Client: Which surface of the target, NADH-quinone oxidoreductase subunit C from Geobacteraceae, does this 64-residue minibinder cover?

Target: MAYNTIQTELQGLFERSWDSFRMLVLELPAENLLPLVTRLKNDLGFNLFLDVTAVDYPAREPRFDVVYHFYSVSHNKRVRLKVPVSEAEPTVPTLTGLYGSANFMEREVHEMYGIKFAGNPDLRPILLYEGFVGHPLRKDYPIDQEQPLVDYRK

Starting binder: GERIREFIEKAFELIELYREDPSEARRHKLMLEAFRLLREYQDEDDYEIAYARRFFRFILLFLR

Folding the sequences together gives this model.
Amino acid sequence: MAYNTIQTELQGLFERSWDSFRMLVLELPAENLLPLVTRLKNDLGFNLFLDVTAVDYPAREPRFDVVYHFYSVSHNKRVRLKVPVSEAEPTVPTLTGLYGSANFMEREVHEMYGIKFAGNPDLRPILLYEGFVGHPLRKDYPIDQEQPLVDYRK
Amino acid sequence: GERIREFIEKAFELIELYREDPSEARRHKLMLEAFRLLREYQDEDDYEIAYARRFFRFILLFLR
Repeated sequence: MAYNTIQTELQGLFERSWDSFRMLVLELPAENLLPLVTRLKNDLGFNLFLDVTAVDYPAREPRFDVVYHFYSVSHNKRVRLKVPVSEAEPTVPTLTGLYGSANFMEREVHEMYGIKFAGNPDLRPILLYEGFVGHPLRKDYPIDQEQPLVDYRK
Repeated sequence: GERIREFIEKAFELIELYREDPSEARRHKLMLEAFRLLREYQDEDDYEIAYARRFFRFILLFLR
């Protein structure tokens, strides 16, 4: 499947596209994420959700990119999505309705960056210990300072 | 390239220290160092580095 086919089939759902390290990258607003990923999965054969993460750009508005990777086994192709979100409303819709594996990765991104995944029923911490304060992958997090010890054990 | 090798070497060092550390307090400090490493490489566009970061994050979940 050529990248031009992917871009044509997704016309109107993304704002920018480019090739980065032999991977198609699409930049889109959060409101188009579910429609676009639904087309990727159901119509374009992207059956694997590989990853969701984020990148913090403290001087940029919108401050964060939420970054997704998908893979088509049949076409041996990868696609990266970049979804810019503001610090004031750092929200994207959950993908747990389309990919079961999205749940754990969304929980990690939520705790590491403070990105909200609307509709994810279970955004409990997964890596951070109980009582951890803040979002340690934000670039303004004071990672060299020790966290206060919080002991609720009785 | 050079950048992916640097990431992998640092990540493997942290993985070994996670596996050897018996104390909760020391494990928390090593976790913060893992976060520093992940943050340093978060905006790398090279997909090999992106996949290495994903794999490292999975290992951290397993070892925590």

Consultant: It covers a stretch of strands, helix and loops where hydrophobic patches lie among charged side chains, using its second and third helices and the loop between them. Every structure and binding outcome here is computed, not measured.

Client: Binder loop residue Asp45 touches target Phe21, pairs with Lys82 and hydrogen-bonds through its backbone to Arg80. Is the D45G mutant expected to bind less well than the starting design?

Consultant: Yes, much weaker binding is predicted. Glycine only grazes target Phe21 and Arg80, and neighboring loop contacts disappear. Lost charge and added flexibility probably both matter.

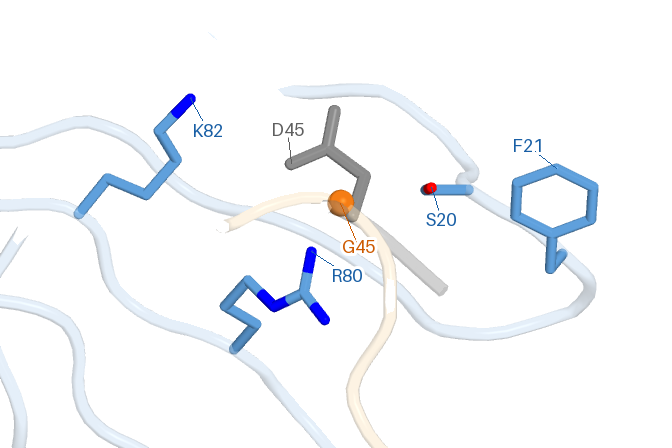
D45G near target Phe21, Arg80 and Lys82, with the old side chain gray, the new orange and target residues blue. Throughout, dashed lines are the polar contacts of just the one model drawn; some don't hold up in repeat predictions, and the text doesn't count them.

Client: The binder's terminal Arg64 lies against target Ile126 and Leu127, hydrogen-bonding to the Ile126 backbone. What's the predicted effect of R64Q, in brief?

Consultant: Strongly negative. Glutamine bonds to the target's Leu127 backbone instead, and salt bridges elsewhere drop out. Arginine's reach may help seat this end.

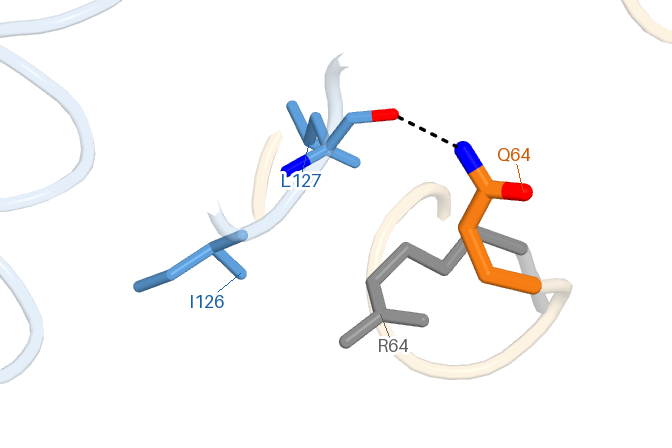
R64Q beside target Ile126 and Leu127.

Client: Tyr47, at the start of the binder's third helix, rests on target Phe21 and Met23. Which way does predicted affinity move with Y47Q?

Consultant: Sharply downward. The mutant cannot be placed reliably, so its contacts are unknown. Polar glutamine plausibly suits this hydrophobic patch poorly.

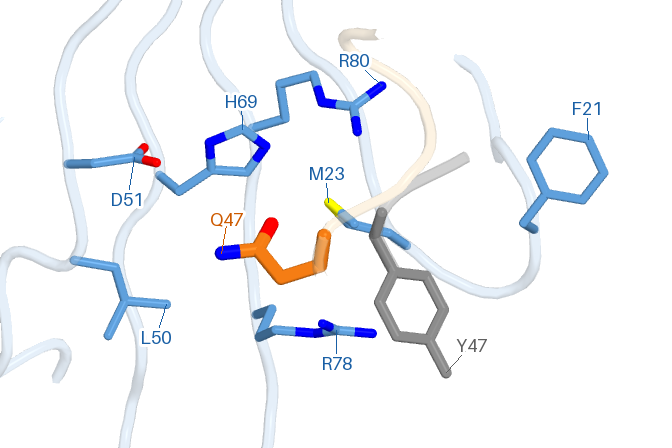
Y47Q with target residues including Phe21, Met23 and Arg78.

Client: Phe35, in the binder's second helix, nestles against target Met112, Leu128 and Pro136. Up, down, or flat: modeled binding after F35V?

Consultant: Far down. Valine keeps target Met112 and Pro136 but misses Leu128, and binder Leu38 and Asp45 lose contacts too. It seems too small for this site.

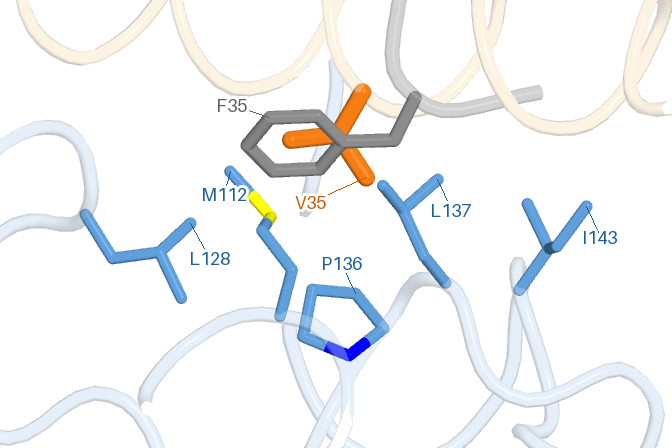
F35V among target Met112, Leu128 and Pro136.

Client: Next door, binder Arg36 forms a salt bridge with target Asp144. Is R36A predicted to strengthen or weaken binding?

Consultant: Predicted to weaken it greatly. Alanine makes no lasting contact, and binder Arg39 trades its bonds to the target's Arg138 and Tyr141 backbones for Pro136. The bridge may hold this region in register.

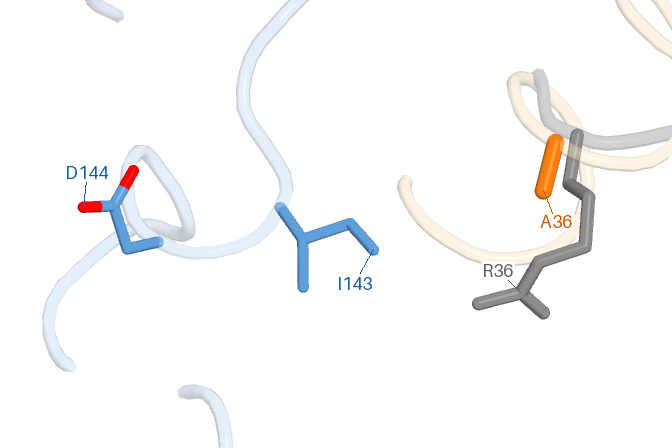
R36A near target Ile143 and Asp144.

Client: Binder loop residue Asp43 pairs with target Lys139. Would one expect D43G to bind less well than the running best?

Consultant: Yes, far weaker binding is expected. Glycine has no stable partner, the binder shifts, and its Gln42 and Asp45 lose contacts. A side chain here probably steadies the loop.

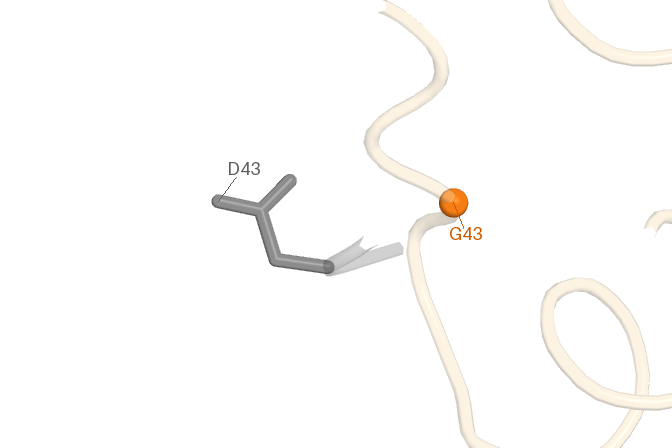
D43G, with the old binder laid onto the new pose.

Client: In the same loop, Gln42 meets target Val55, Tyr113 and Lys139 and hydrogen-bonds to the backbones of Asp56 and Leu137. What's the computed effect of Q42E on binding?

Consultant: Negative. Glutamate bonds to target Tyr113 and pairs with Lys139, but loses the Leu137 bond, while binder Asp43 loses its salt bridge. Glutamine's amide can donate hydrogen bonds, which a carboxylate cannot, and that likely matters here.

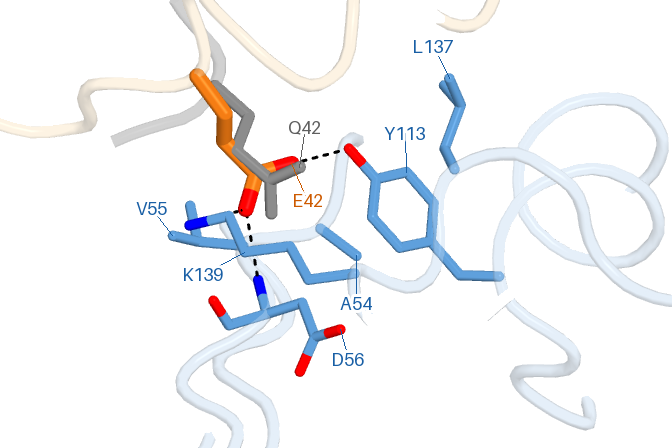
Q42E among target Asp56, Tyr113, Leu137 and Lys139.

Client: Where does predicted affinity move with Q42N, which offers those same partners a shorter amide?

Consultant: Steeply downward. Asparagine bonds to target Tyr113 but loses the backbone bonds, and the binder shifts. The site apparently needs glutamine's length as well as its amide.

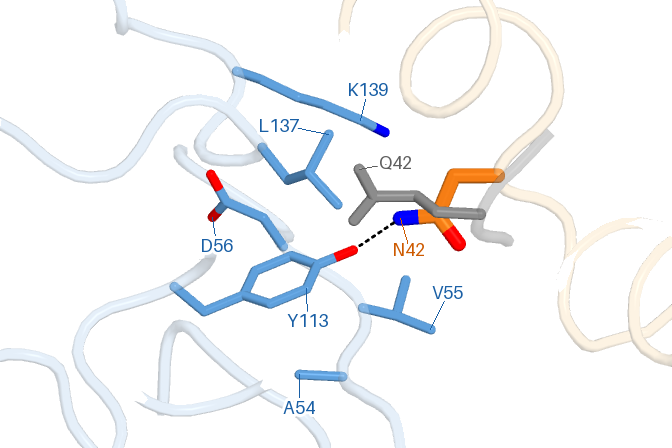
Q42N among target Asp56, Tyr113, Leu137 and Lys139.

Client: Back to binder Tyr47, on target Phe21 and Met23. Is modeled binding up, down, or flat after Y47P?

Consultant: Up, and this mutant becomes the running best. Proline keeps both contacts, and binder Phe35 gains target Phe132. Unlike glutamine, proline offers a nonpolar ring, and its rigidity often suits a helix's first turn, which may explain the gain.

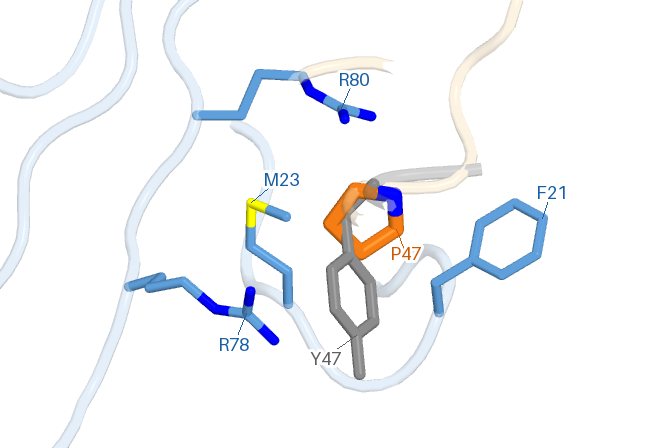
Y47P beside target Phe21 and Met23.

Client: With Pro47 carried forward, binder Asp45 touches target Phe21 and pairs with both Arg80 and Lys82. Is D45N predicted to strengthen or weaken binding?

Consultant: Predicted to weaken it severely. Asparagine hydrogen-bonds to target Arg80 but loses the salt bridges and Phe21. Since size hardly changes, charge looks decisive, consistent with the glycine result.

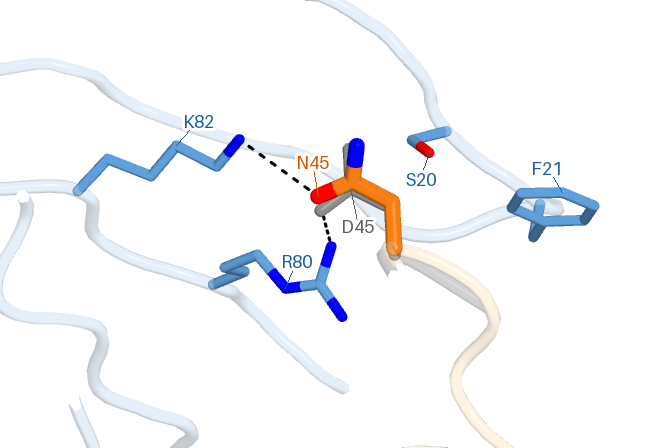
D45N near target Phe21, Arg80 and Lys82.

Client: Leu60, in the binder's third helix, leans on target Leu127. Is the L60V mutant expected to bind less well than the running best?

Consultant: Yes, much weaker binding is predicted. Valine keeps no regular contact, although binder Leu61 picks up target Phe104. Shorter reach and a poorer fit to helices may both contribute.

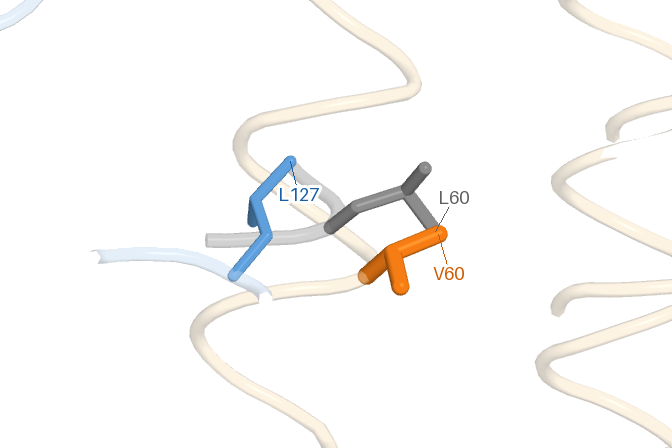
L60V beside target Leu127.

Client: Binder Arg36 now touches target Ile143 while pairing with Asp144. What's the predicted effect of R36S?

Consultant: Negative. Serine retains target Ile143 but not the salt bridge. As with alanine, the missing long, positive side chain is the likely cause.

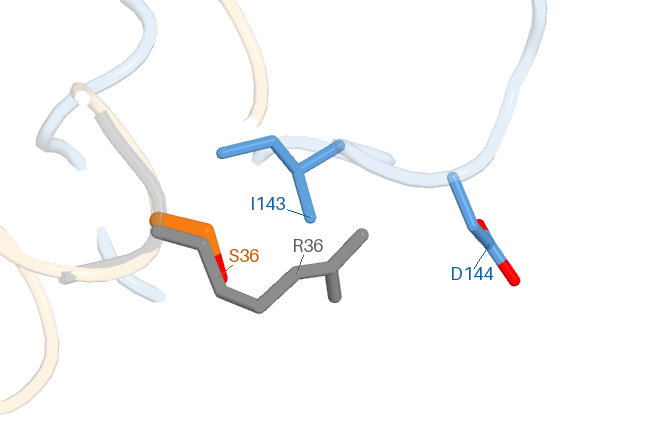
R36S near target Ile143 and Asp144.

Client: Ala50, in the binder's third helix, lightly brushes target Asp51 and His69. Which direction does computed affinity take with A50I?

Consultant: Upward, so this substitution joins Y47P in the running best. Isoleucine settles against target His69, probably filling space that alanine leaves open, although binder Leu32 and Arg57 give up some packing.

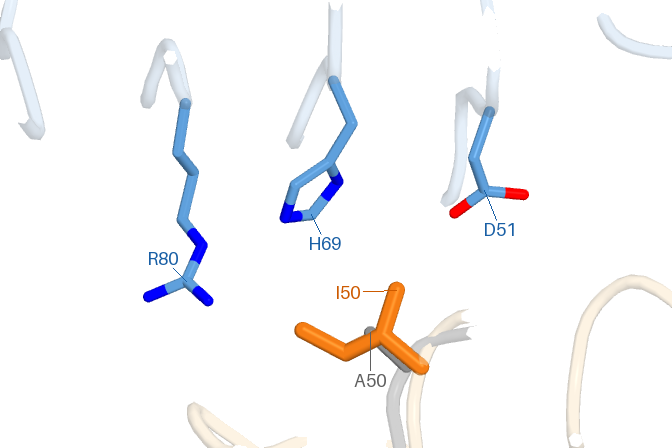
A50I near target Asp51, His69 and Arg80.

Client: Further along that helix, Leu61 contacts target Phe104, Ile126 and Leu127. Up, down, or flat: predicted binding after L61K?

Consultant: Down. Lysine keeps those partners and adds a salt bridge to target Glu108, but contacts rearrange elsewhere, with binder Pro47 and Tyr51 losing some packing. Placing a charge among hydrophobic residues may cost more than the bridge repays.

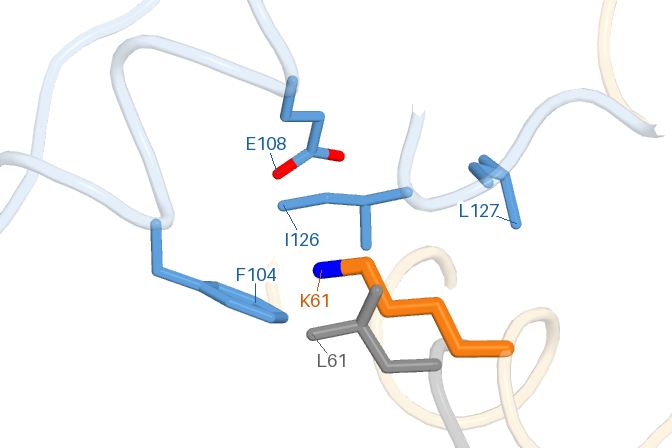
L61K among target Phe104, Glu108, Ile126 and Leu127.

Client: His28, in the binder's second helix, sits against target Tyr129. Is H28K predicted to strengthen or weaken binding?

Consultant: Neither; predicted binding stays about the same, and histidine is retained. Lysine also lies against target Tyr129, suggesting that either side chain supplies enough surface.

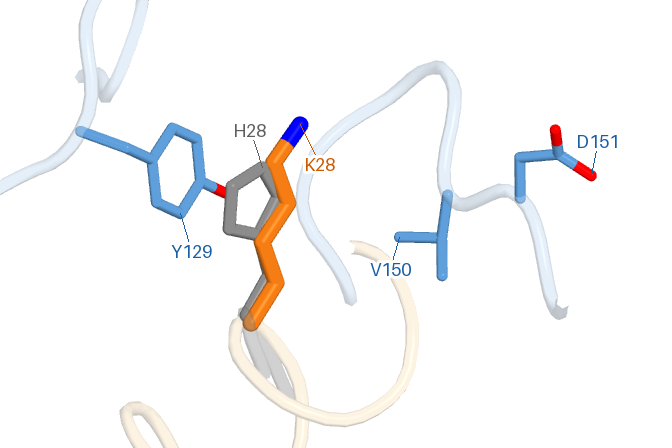
H28K near target Tyr129, Val150 and Asp151.

Client: Binder Asp43 now rests on target Val55 and Tyr57, hydrogen-bonding to the latter. Would one expect D43E to bind less well than the running best?

Consultant: Yes, weaker binding is expected. Glutamate keeps the packing but exchanges the hydrogen bond for a salt bridge with target Lys139. Taken with glycine, this suggests that aspartate's fit matters more than charge pairing alone.

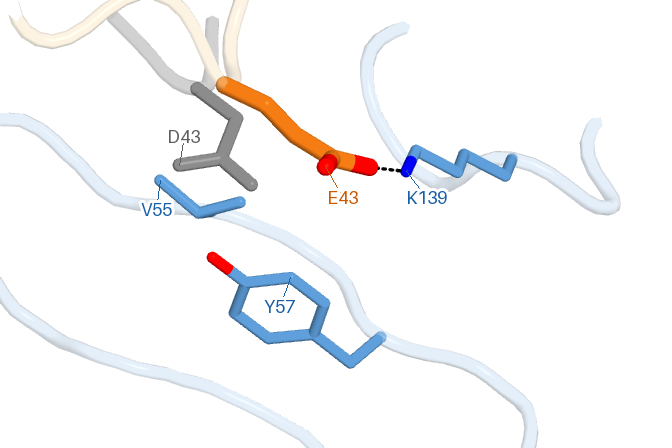
D43E beside target Val55, Tyr57 and Lys139.

Client: Ser23, in an earlier binder loop, has no persistent target partner. What's the modeled effect of S23T on binding?

Consultant: Neutral, so serine stays. Threonine finds no lasting contact either, which probably explains the tolerance.

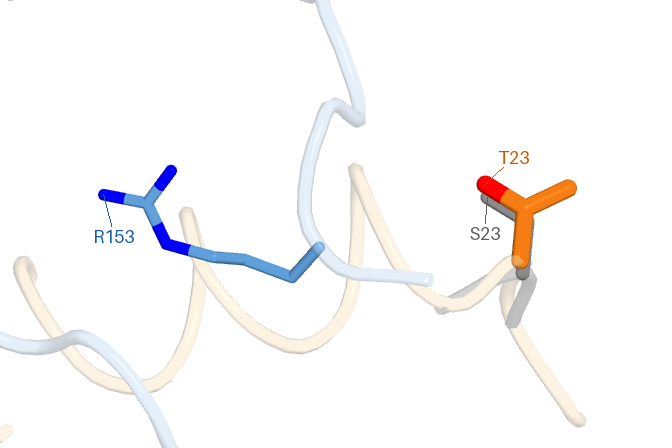
S23T with target Arg153.

Client: Which design comes out best overall?

Consultant: The Y47P/A50I mutant, predicted to bind far better than the start, with a confidently modeled interface.

Its sequence: GERIREFIEKAFELIELYREDPSEARRHKLMLEAFRLLREYQDEDDPEIIYARRFFRFILLFLR

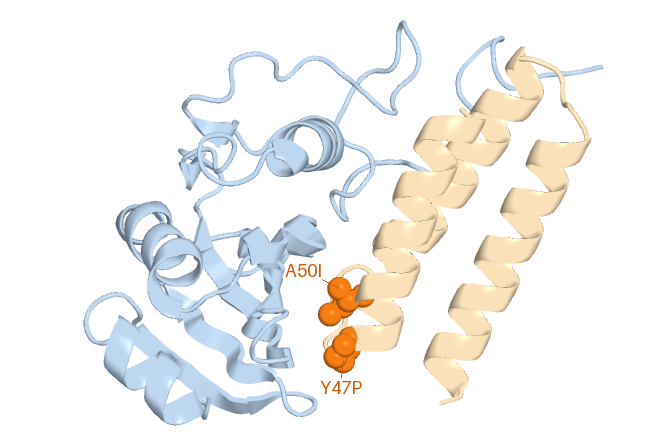
The final complex, target pale blue and binder pale orange, with the Y47P/A50I side chains as orange spheres.

Client: What does this target want from a binder?

Consultant: The predictions favor hydrophobic packing on either side of a closely fitted polar loop. In the binder's second helix, that means bulky Phe35 against target Met112, Leu128 and Pro136, with positive Arg36 facing target Asp144. In the loop, they favor Gln42 reaching the target backbone, Asp43 beside target Tyr57, and negative Asp45 at target Arg80 and Lys82.

Along the third helix, they favor Pro47 on target Phe21 and Met23, Ile50 on target His69, and uncharged Leu61 near target Ile126 and Leu127, followed by the binder's Arg64. Leucine is also preferred to valine at binder position 60, although it has no steady target contact in the final model.

The changes to avoid are glycine at binder position 43 or 45, altered length or charge in that loop, smaller replacements for Phe35, Arg36 or Arg64, and polar side chains at 47 or 61. A new salt bridge alone does not ensure better predicted binding. Binder positions 23 and 28 tolerate the substitutions tried.